This site on an HPr family phosphocarrier protein from Atopobiaceae posed a mixed chemical problem. Its helices presented methionine, isoleucine and alanine side chains, with charged and polar groups close by, so an antibody had to cover a greasy surface without stranding those neighbours away from water.

Target sequence: MYSETVTVVNPAGLHARPAALLATKANEYGCAVRIKNVTKGGDAKDAKSMIAVMTAQVSLGNEVEVSAEGDAERRAVEALVAFIASGCGE

Starting antibody Fv: VH: QVQLVQSGAEVKKPGASVKVSCKASGYTFKESLVNWVRQAPGQGLEWMGWIYPRDGSTNYAQKVQGRVTMTADTSTSTAYMDLRSLRSDDTAVYYCARLERLIGPFDSIVLDVWGQGTTVTVSS VL: DIVMTQTPLSLSVTPGQPASISCKSSQSLFLILGNHMLYWYLQKPGQPPQLLIYEASNRFSGVPDRFSGSGSGTDFTLKISRVEAEDVGIYYCMQMFSSLTTFGQGTKVEIK

The predicted pose of the binder on its target:
Amino acid sequence: MYSETVTVVNPAGLHARPAALLATKANEYGCAVRIKNVTKGGDAKDAKSMIAVMTAQVSLGNEVEVSAEGDAERRAVEALVAFIASGCGE
Amino acid sequence: QVQLVQSGAEVKKPGASVKVSCKASGYTFKESLVNWVRQAPGQGLEWMGWIYPRDGSTNYAQKVQGRVTMTADTSTSTAYMDLRSLRSDDTAVYYCARLERLIGPFDSIVLDVWGQGTTVTVSS
Amino acid sequence: DIVMTQTPLSLSVTPGQPASISCKSSQSLFLILGNHMLYWYLQKPGQPPQLLIYEASNRFSGVPDRFSGSGSGTDFTLKISRVEAEDVGIYYCMQMFSSLTTFGQGTKVEIK
């Protein structure tokens, strides 16, 4: 398992659109990928599910932990952290 | 076909609790949010919160925070809303509704399927 | 919370005539790429709400084309080009922009 943290920069957080784009990006990888809201706490969520990502209730400035387990886990985490840092295509 | 079927009407006294059920069919219950919305007589719609059945996580409206518990039983595909310390202004019709991703060119979410409603009357 | 304000709160319409309902949000619902998490629902007498319009302007499946939504930012409009008897009920706008859901007060539409 590999994990990194990153700060969310989206003005409305990981709302519907960035949650969907993040889930699409995560689905490019075959390994398990999860996201946890470190700032608010709670369980890690399946990053491949738009609905699950939304339930993490991530706001602007929250720190999230991206973790992956399986083949290419480090590459998946590094790509998703960069994607989140850039605003999830927003 | 997607359906949400709710439990029957309830009459309660102030200070009691009520637990309303919402049985889902026709979709993957654990993967979609179940929202609860209420409507007092002659009034508008008021969102109460949601539950994510897959992991039991919830988000409650501030007005009912501390008095509401939403749960889900994935083995029976049933969501529950338990409202405690009832007052007369909790008299309402209580709806469950599915929040789902709309498949298509838009990455949209919608409350697309609603239960029939459960009337809860709180009177002395 | 985002406050949703509807006007008018009541309409009495001659059958076949148009109707227009305004919804204003207390803050912008505009997202990057132009999406709005703004919805219109109809609650017919004795029924649960039913979805008409999602993302400000898109008709939900099965909704007649006499219903249209428009607007952006804070100002949104639902139009019914020709009101029919089955259109009677209470119309609500709703937002899900901030992961919390709020409804407008409702607009009652009646046939005269």

All structures and outcomes here were computed, and none was measured by experiment. Numbering is sequential along each chain; antibody residues carry VH or VL, and the others belong to the target. Each mutant was compared with its parent, the best design up to that point.

## VL Asn35Lys and VL Phe97Arg

VL Phe97 in CDR-L3 rested against target Ala12, while VL Asn35 in CDR-L1 had no steady partner. The mutant was predicted to bind far less tightly than the parent. The pose shifted, and VL Met37 left Ala16. VL Arg97 hydrogen-bonded to His15 but lay against Arg17, so charge repulsion may have contributed.

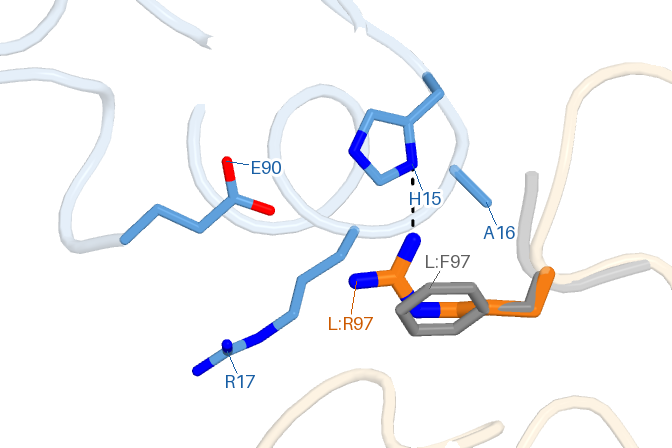
VL Phe97Arg near His15 and Arg17, with the parent laid onto the new pose; the old side chain is gray, the new one orange and target residues blue. Throughout, dashed lines are the polar contacts of just the one model drawn; the text goes by what most predictions agree on, which may be fewer bonds.

## VH Tyr52Lys and VL Asn35Thr

VH Tyr52 in CDR-H2 covered the target's helical Ile51, Ala52 and Thr55; VL Asn35 made no lasting contact. Interaction was predicted to be strongly disfavoured. No reliable pose emerged, though a charged amine would plausibly suit that largely nonpolar patch poorly.

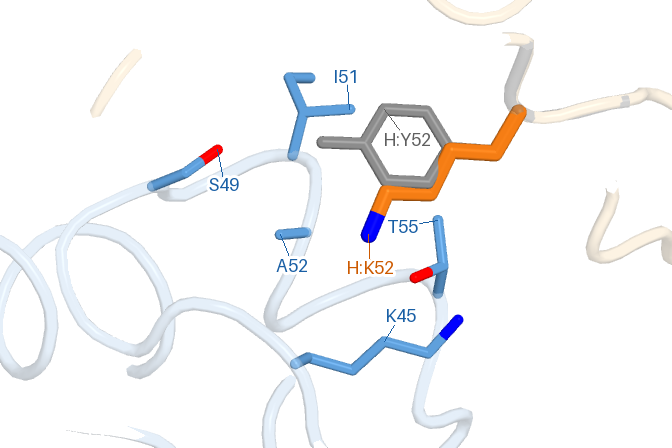
VH Tyr52Lys laid onto the parent's pose, near Ile51, Ala52 and Thr55.

## VH Tyr52Trp and VH Asp107Gln

The same tyrosine was replaced along with VH Asp107, which touched target Ala20 from CDR-H3. Predicted affinity turned out about unchanged, and the parent was kept. Both new side chains retained the old contacts, suggesting that another large aromatic ring could cover the helix. Target Gln57 exchanged its hydrogen bond with VH Asn59 for one with the VH Thr58 backbone.

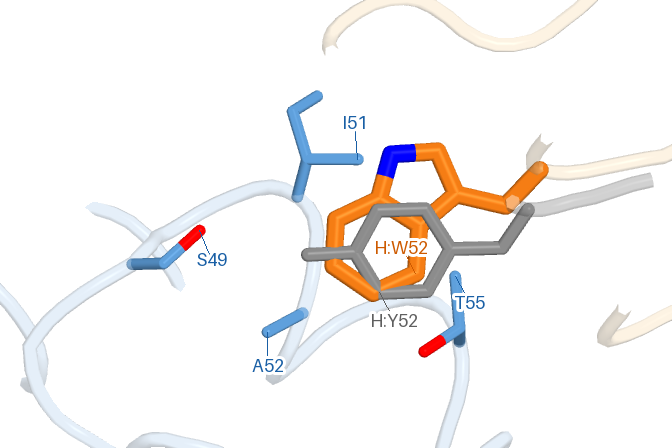
VH Tyr52Trp beside Ile51, Ala52 and Thr55.

## VH Glu31Asp and VL Asn35Ser

VH Glu31 in CDR-H1 only grazed target Ile51, and VL Asn35 was unengaged. In the model, this mutant bound about as tightly as the parent, which stayed. VH Asp31 still grazed Ile51 and VL Ser35 brushed Arg17. The VH Asn59 hydrogen bond and the VH Asp107 contact disappeared at no evident net cost.

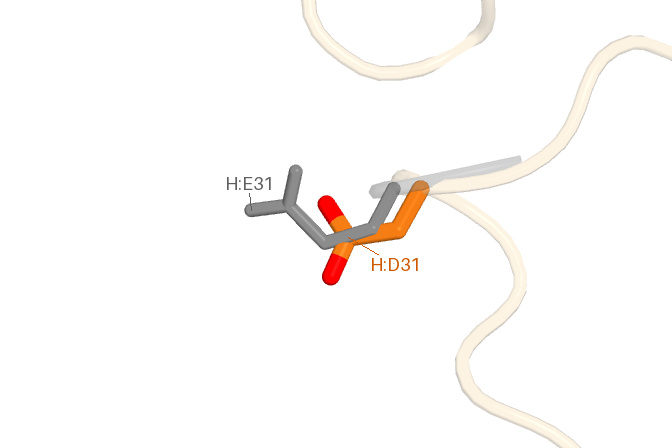
VH Glu31Asp, with no target residue close enough to be drawn.

## VH Asp107Tyr and VL Ile32Arg

VH Asp107 sat against target Ala20, and VL Ile32 in CDR-L1 against Glu90. With these mutations the antibody was expected to bind more avidly, and it became the parent.

VH Tyr107 still met Ala20, while VL Arg32 lay against Pro11 and Glu90 and hydrogen-bonded to the Val9 backbone. A ring probably suited alanine's methyl group better than a carboxylate did, and arginine brought hydrogen-bond donors and positive charge near the acidic end of the target chain. Either mutation, or both, could have supplied the gain.

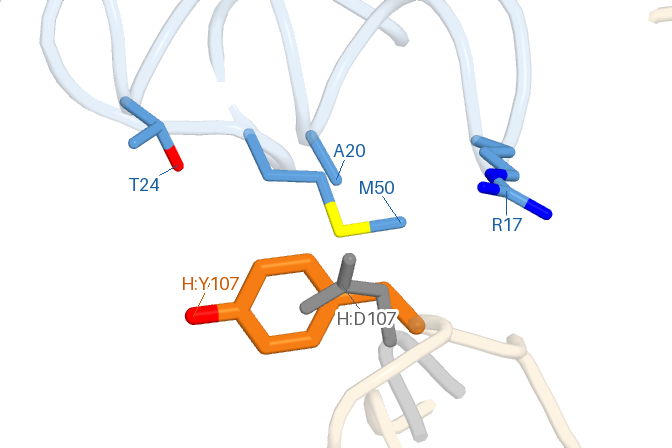
VH Asp107Tyr with Arg17, Ala20, Thr24 and Met50.

## VH Arg54Tyr and VH Phe106Lys

VH Arg54 in CDR-H2 formed a salt bridge with target Asp46, and VH Phe106 in CDR-H3 leaned on Arg17. Predicted binding persisted essentially unchanged, so the parent remained. VH Tyr54 found no steady partner and VH Lys106 hardly reached Arg17. Apparently neither original contact was essential; exposed salt bridges often contribute little because water competes for both charges.

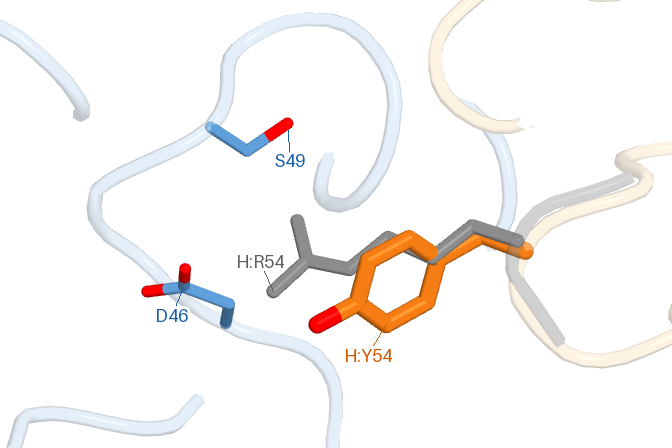
VH Arg54Tyr with Asp46 and Ser49.

## VH Tyr52Ser and VL Leu31Ile

VH Tyr52 spanned its helical patch, while VL Leu31 in CDR-L1 skimmed target Ala12 and Glu90. The modelled complex was less tight than the parent's. VL Ile31 settled onto Ala12, but VH Ser52 only brushed Thr55, and the VH Arg54 salt bridge was lost. Serine was probably too small to replace the ring's coverage.

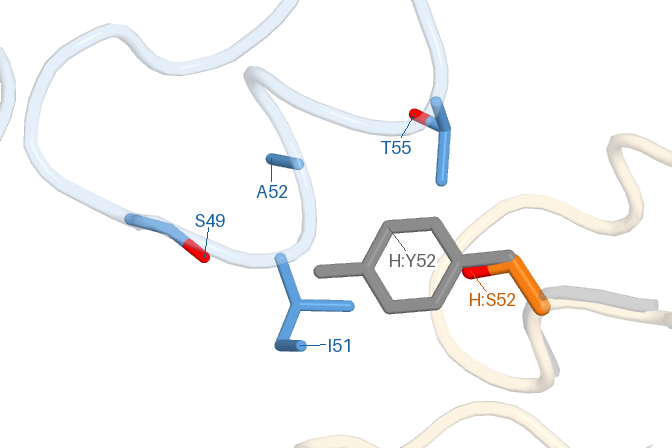
VH Tyr52Ser with Ile51, Ala52 and Thr55.

## VH Asp55Thr and VH Phe106Trp

VH Asp55 in CDR-H2 made a salt bridge with target Lys45, and VH Phe106 contacted Arg17. The prediction strongly disfavoured this pair. VH Trp106 stayed on Arg17, but VH Thr55 had no stable contact. VH Arg54 also lost Asp46, and VH Ile109 lost Met54. Removing the charge opposite Lys45 was a likely cause, although the bulkier tryptophan may have shared the blame.

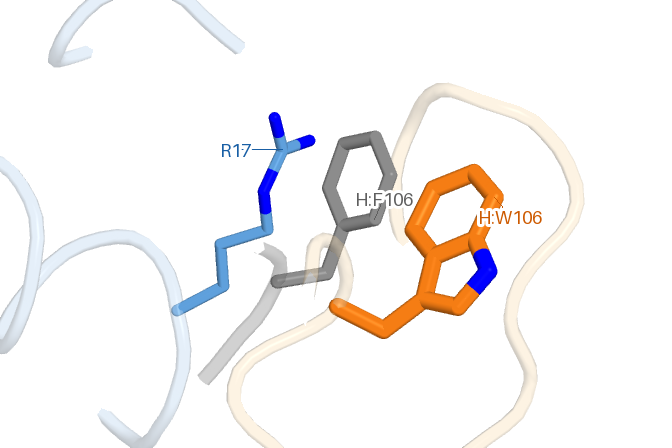
VH Phe106Trp beside Arg17.

## VH Asn59Lys and VH Ile109Phe

VH Asn59 in CDR-H2 hydrogen-bonded to target Gln57, and VH Ile109 in CDR-H3 nestled against Ala16 and Met54. Computed affinity came out far lower. VH Lys59 scarcely met Gln57, and the VH Arg54 salt bridge went. VH Phe109 reached Met50 and Ile51 as well as the old partners, but broader contact need not mean better fit, and the ring may have crowded the site.

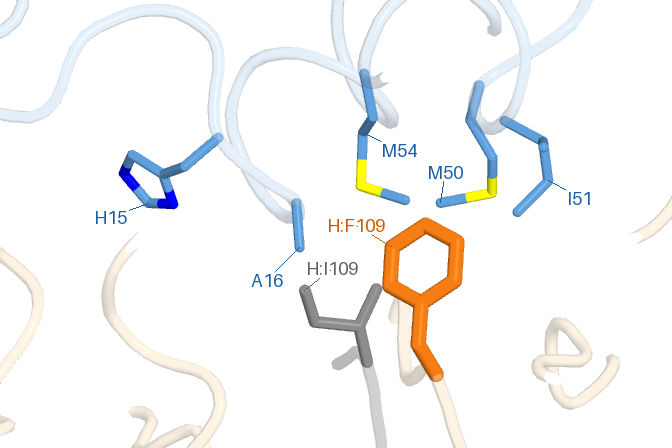
VH Ile109Phe among Ala16, Met50, Ile51 and Met54.

## VH Tyr52Asn and VH Leu99Tyr

VH Tyr52 lay across target Ile51, Ala52 and Thr55, while VH Leu99 in CDR-H3 lightly touched Ile51 and Met54. This mutant was predicted to bind much less tightly than the parent. It could not be placed with confidence, so lost coverage at the first position and crowding at the second remained guesses.

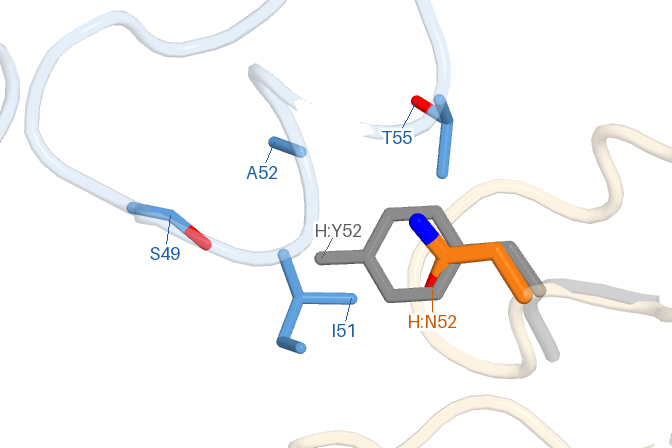
VH Tyr52Asn with Ile51, Ala52 and Thr55.

## VH Tyr52Thr and VL Phe97Leu

VH Tyr52 rested on the helix, and VL Phe97 on the target loop at Pro11 and Ala12. With both replaced, the antibody was expected to bind far less avidly. There was no dependable pose to inspect. Giving up broad aromatic faces at separate parts of the site may have left too little to seat the antibody.

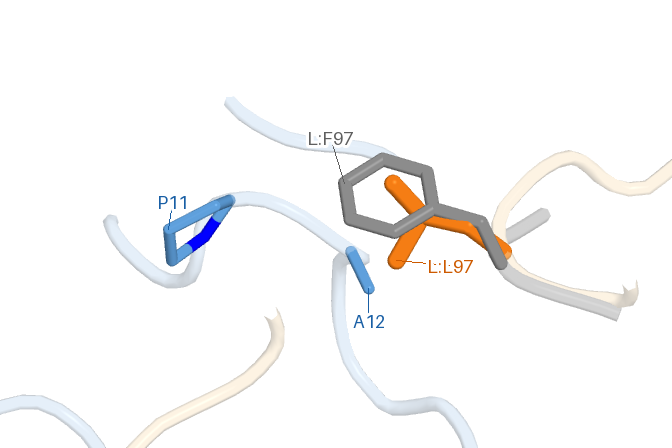
VL Phe97Leu laid onto the parent's pose, beside Pro11 and Ala12.

## VH Glu31Asp and VL Met37Gln

VH Glu31 was just within reach of target Ile51, and VL Met37 in CDR-L1 contacted Ala16. Predicted binding improved, and both mutations were carried forward.

The new residues kept the same contacts, while the VH Arg54 salt bridge disappeared, so the contacts did not explain the gain. VH Glu31Asp had made no net difference alongside VL Asn35Ser, which hinted at a role for the glutamine, but neither mutation was tested alone.

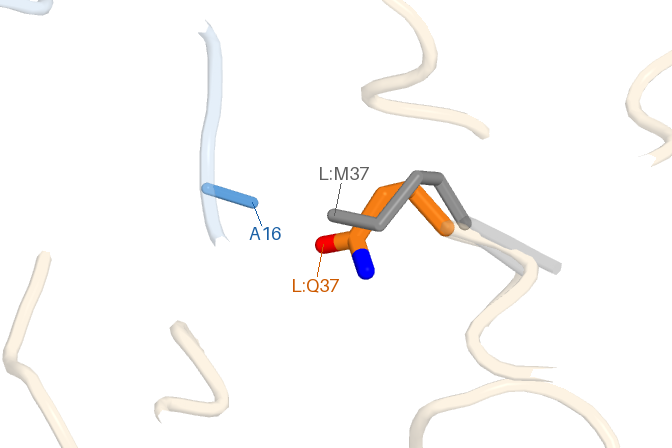
VL Met37Gln beside Ala16.

## VH Ser57Gly and VH Leu99Lys

VH Ser57 in CDR-H2 hydrogen-bonded to target Lys45, and VH Leu99 bordered Ile51 and Met54. The complex was predicted to be much weaker than the parent's. VH Gly57 lost the bond, and VH Lys99 only grazed Ile51, perhaps holding its charge too near nonpolar surface. Target His15 gained a contact with VL Leu31 but lost its hydrogen bonds to the backbone of VL Met96 and VL Ser98.

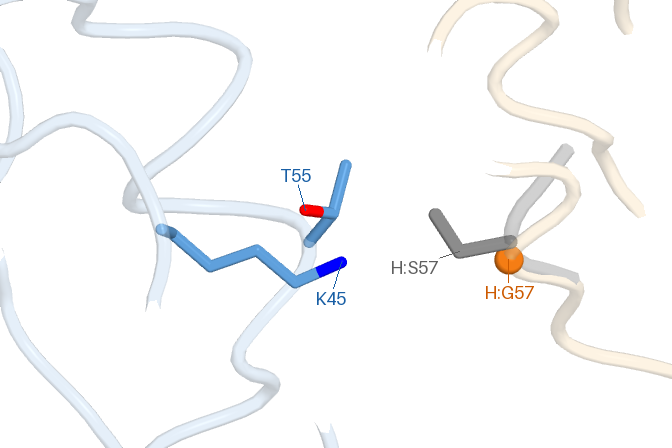
VH Ser57Gly with target Lys45 and Thr55.

## VH Tyr52Leu and VH Ile109His

VH Tyr52 held its usual patch, and VH Ile109 now touched target Ala16, Met50 and Met54. Interaction was heavily disfavoured in the model, with no trustworthy pose. Leucine may have lacked the necessary flat face, and polar histidine may have been a poor match for the methionines.

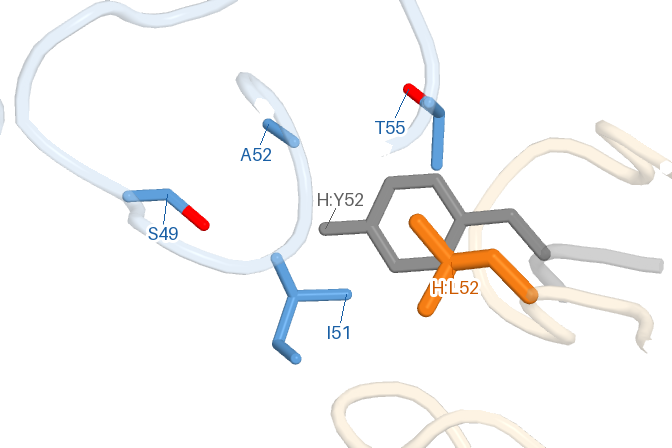
VH Tyr52Leu with Ile51, Ala52 and Thr55.

## VH Trp50Gln and VL Met96Gln

VH Trp50 in CDR-H2 lay against target Thr55 and Gln57, while VL Met96 in CDR-L3 bonded to His15 through its backbone. Predicted affinity turned out far lower. VL Gln96 preserved that bond, but VH Gln50 had no steady contact, and VL Arg32 lost a hydrogen bond that in this parent went to the Glu90 backbone. Loss of the broad indole ring seemed the likeliest cause.

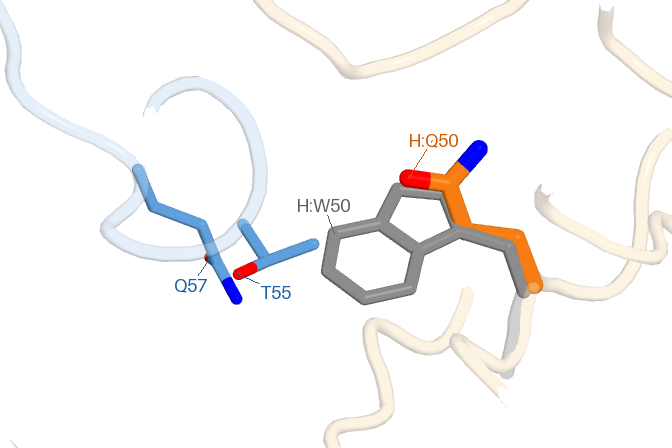
VH Trp50Gln with target Thr55 and Gln57.

## VH Tyr52His and VL Gln37Arg

VH Tyr52 covered the helix around target Ala52, and VL Gln37 touched Ala16. The mutant was computed to bind far less tightly than the parent, and its placement was uncertain. Histidine's ring may have been too small and polar, or arginine too long and charged for a position facing alanine.

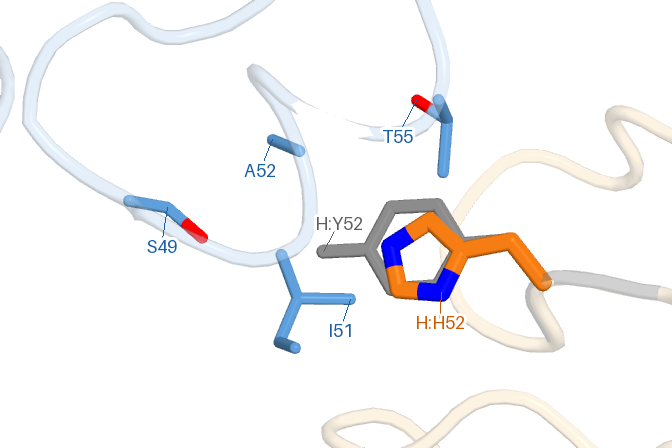
VH Tyr52His laid onto the parent's pose, near Ile51, Ala52 and Thr55.

## VH Tyr52Gly and VH Asp55Gly

Within CDR-H2, VH Tyr52 supplied helix packing and VH Asp55 the salt bridge to target Lys45. With glycine at both, the antibody was expected to bind much less avidly. No convincing pose was found. Besides removing both side chains, the mutations could have made the loop more flexible.

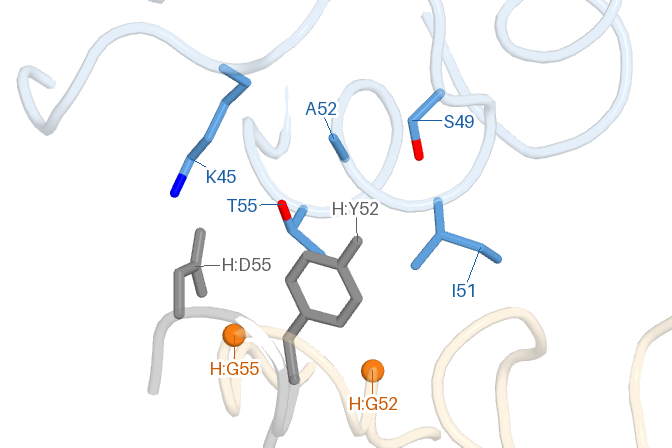
VH Tyr52Gly and VH Asp55Gly with target Lys45, Ile51, Ala52 and Thr55.

## VH Asp55Ser and VH Ile109Phe

VH Asp55 paired with target Lys45, and VH Ile109 fitted against Ala16, Met50 and Met54. Relative to the parent, predicted binding deteriorated sharply. Without a reliable pose the cause stayed open, but the result echoed the earlier mutants that removed this charge or introduced this ring.

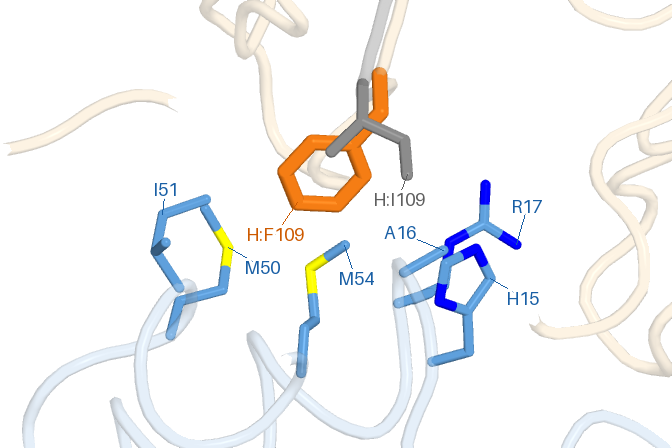
VH Ile109Phe with Ala16, Met50, Ile51 and Met54.

## What the predictions favoured

The best design carried VH Glu31Asp, VH Asp107Tyr, VL Ile32Arg and VL Met37Gln. It had a confidently modelled interface and was predicted to bind more tightly than the start.

Final sequence: VH: QVQLVQSGAEVKKPGASVKVSCKASGYTFKDSLVNWVRQAPGQGLEWMGWIYPRDGSTNYAQKVQGRVTMTADTSTSTAYMDLRSLRSDDTAVYYCARLERLIGPFYSIVLDVWGQGTTVTVSS VL: DIVMTQTPLSLSVTPGQPASISCKSSQSLFLRLGNHQLYWYLQKPGQPPQLLIYEASNRFSGVPDRFSGSGSGTDFTLKISRVEAEDVGIYYCMQMFSSLTTFGQGTKVEIK

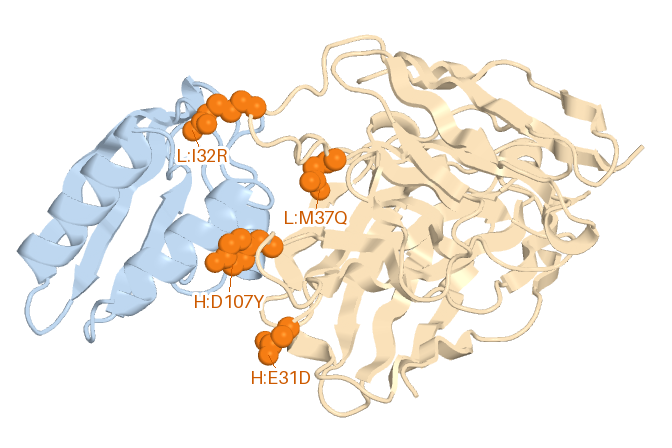
The final complex, with the target pale blue, the antibody pale orange and the side chains that differ from the start as orange spheres.

Because mutations came in pairs, preferences at single positions remained inferences. The predictions favoured large aromatic side chains over the target surface from Ile51 to Gln57: tryptophan at VH 50, and tyrosine or tryptophan at VH 52. They also favoured a compact aliphatic residue at VH 109 against Ala16 and the methionines, and phenylalanine at VL 97 against Pro11 and Ala12.

Around that core, the preferred arrangement gave Lys45 a carboxylate at VH 55 and a hydroxyl at VH 57, and held His15 with the CDR-L3 backbone. VH Tyr107 with VL Arg32 improved predicted binding, as did VH Asp31 with VL Gln37, whereas the salt bridge to Asp46 appeared dispensable. The changes to avoid, by these predictions, were smaller or nonaromatic residues at VH 52, loss of the partners of Lys45, bulky or polar rings at VH 109, and positive charge at VL 97, VL 37 or VH 99.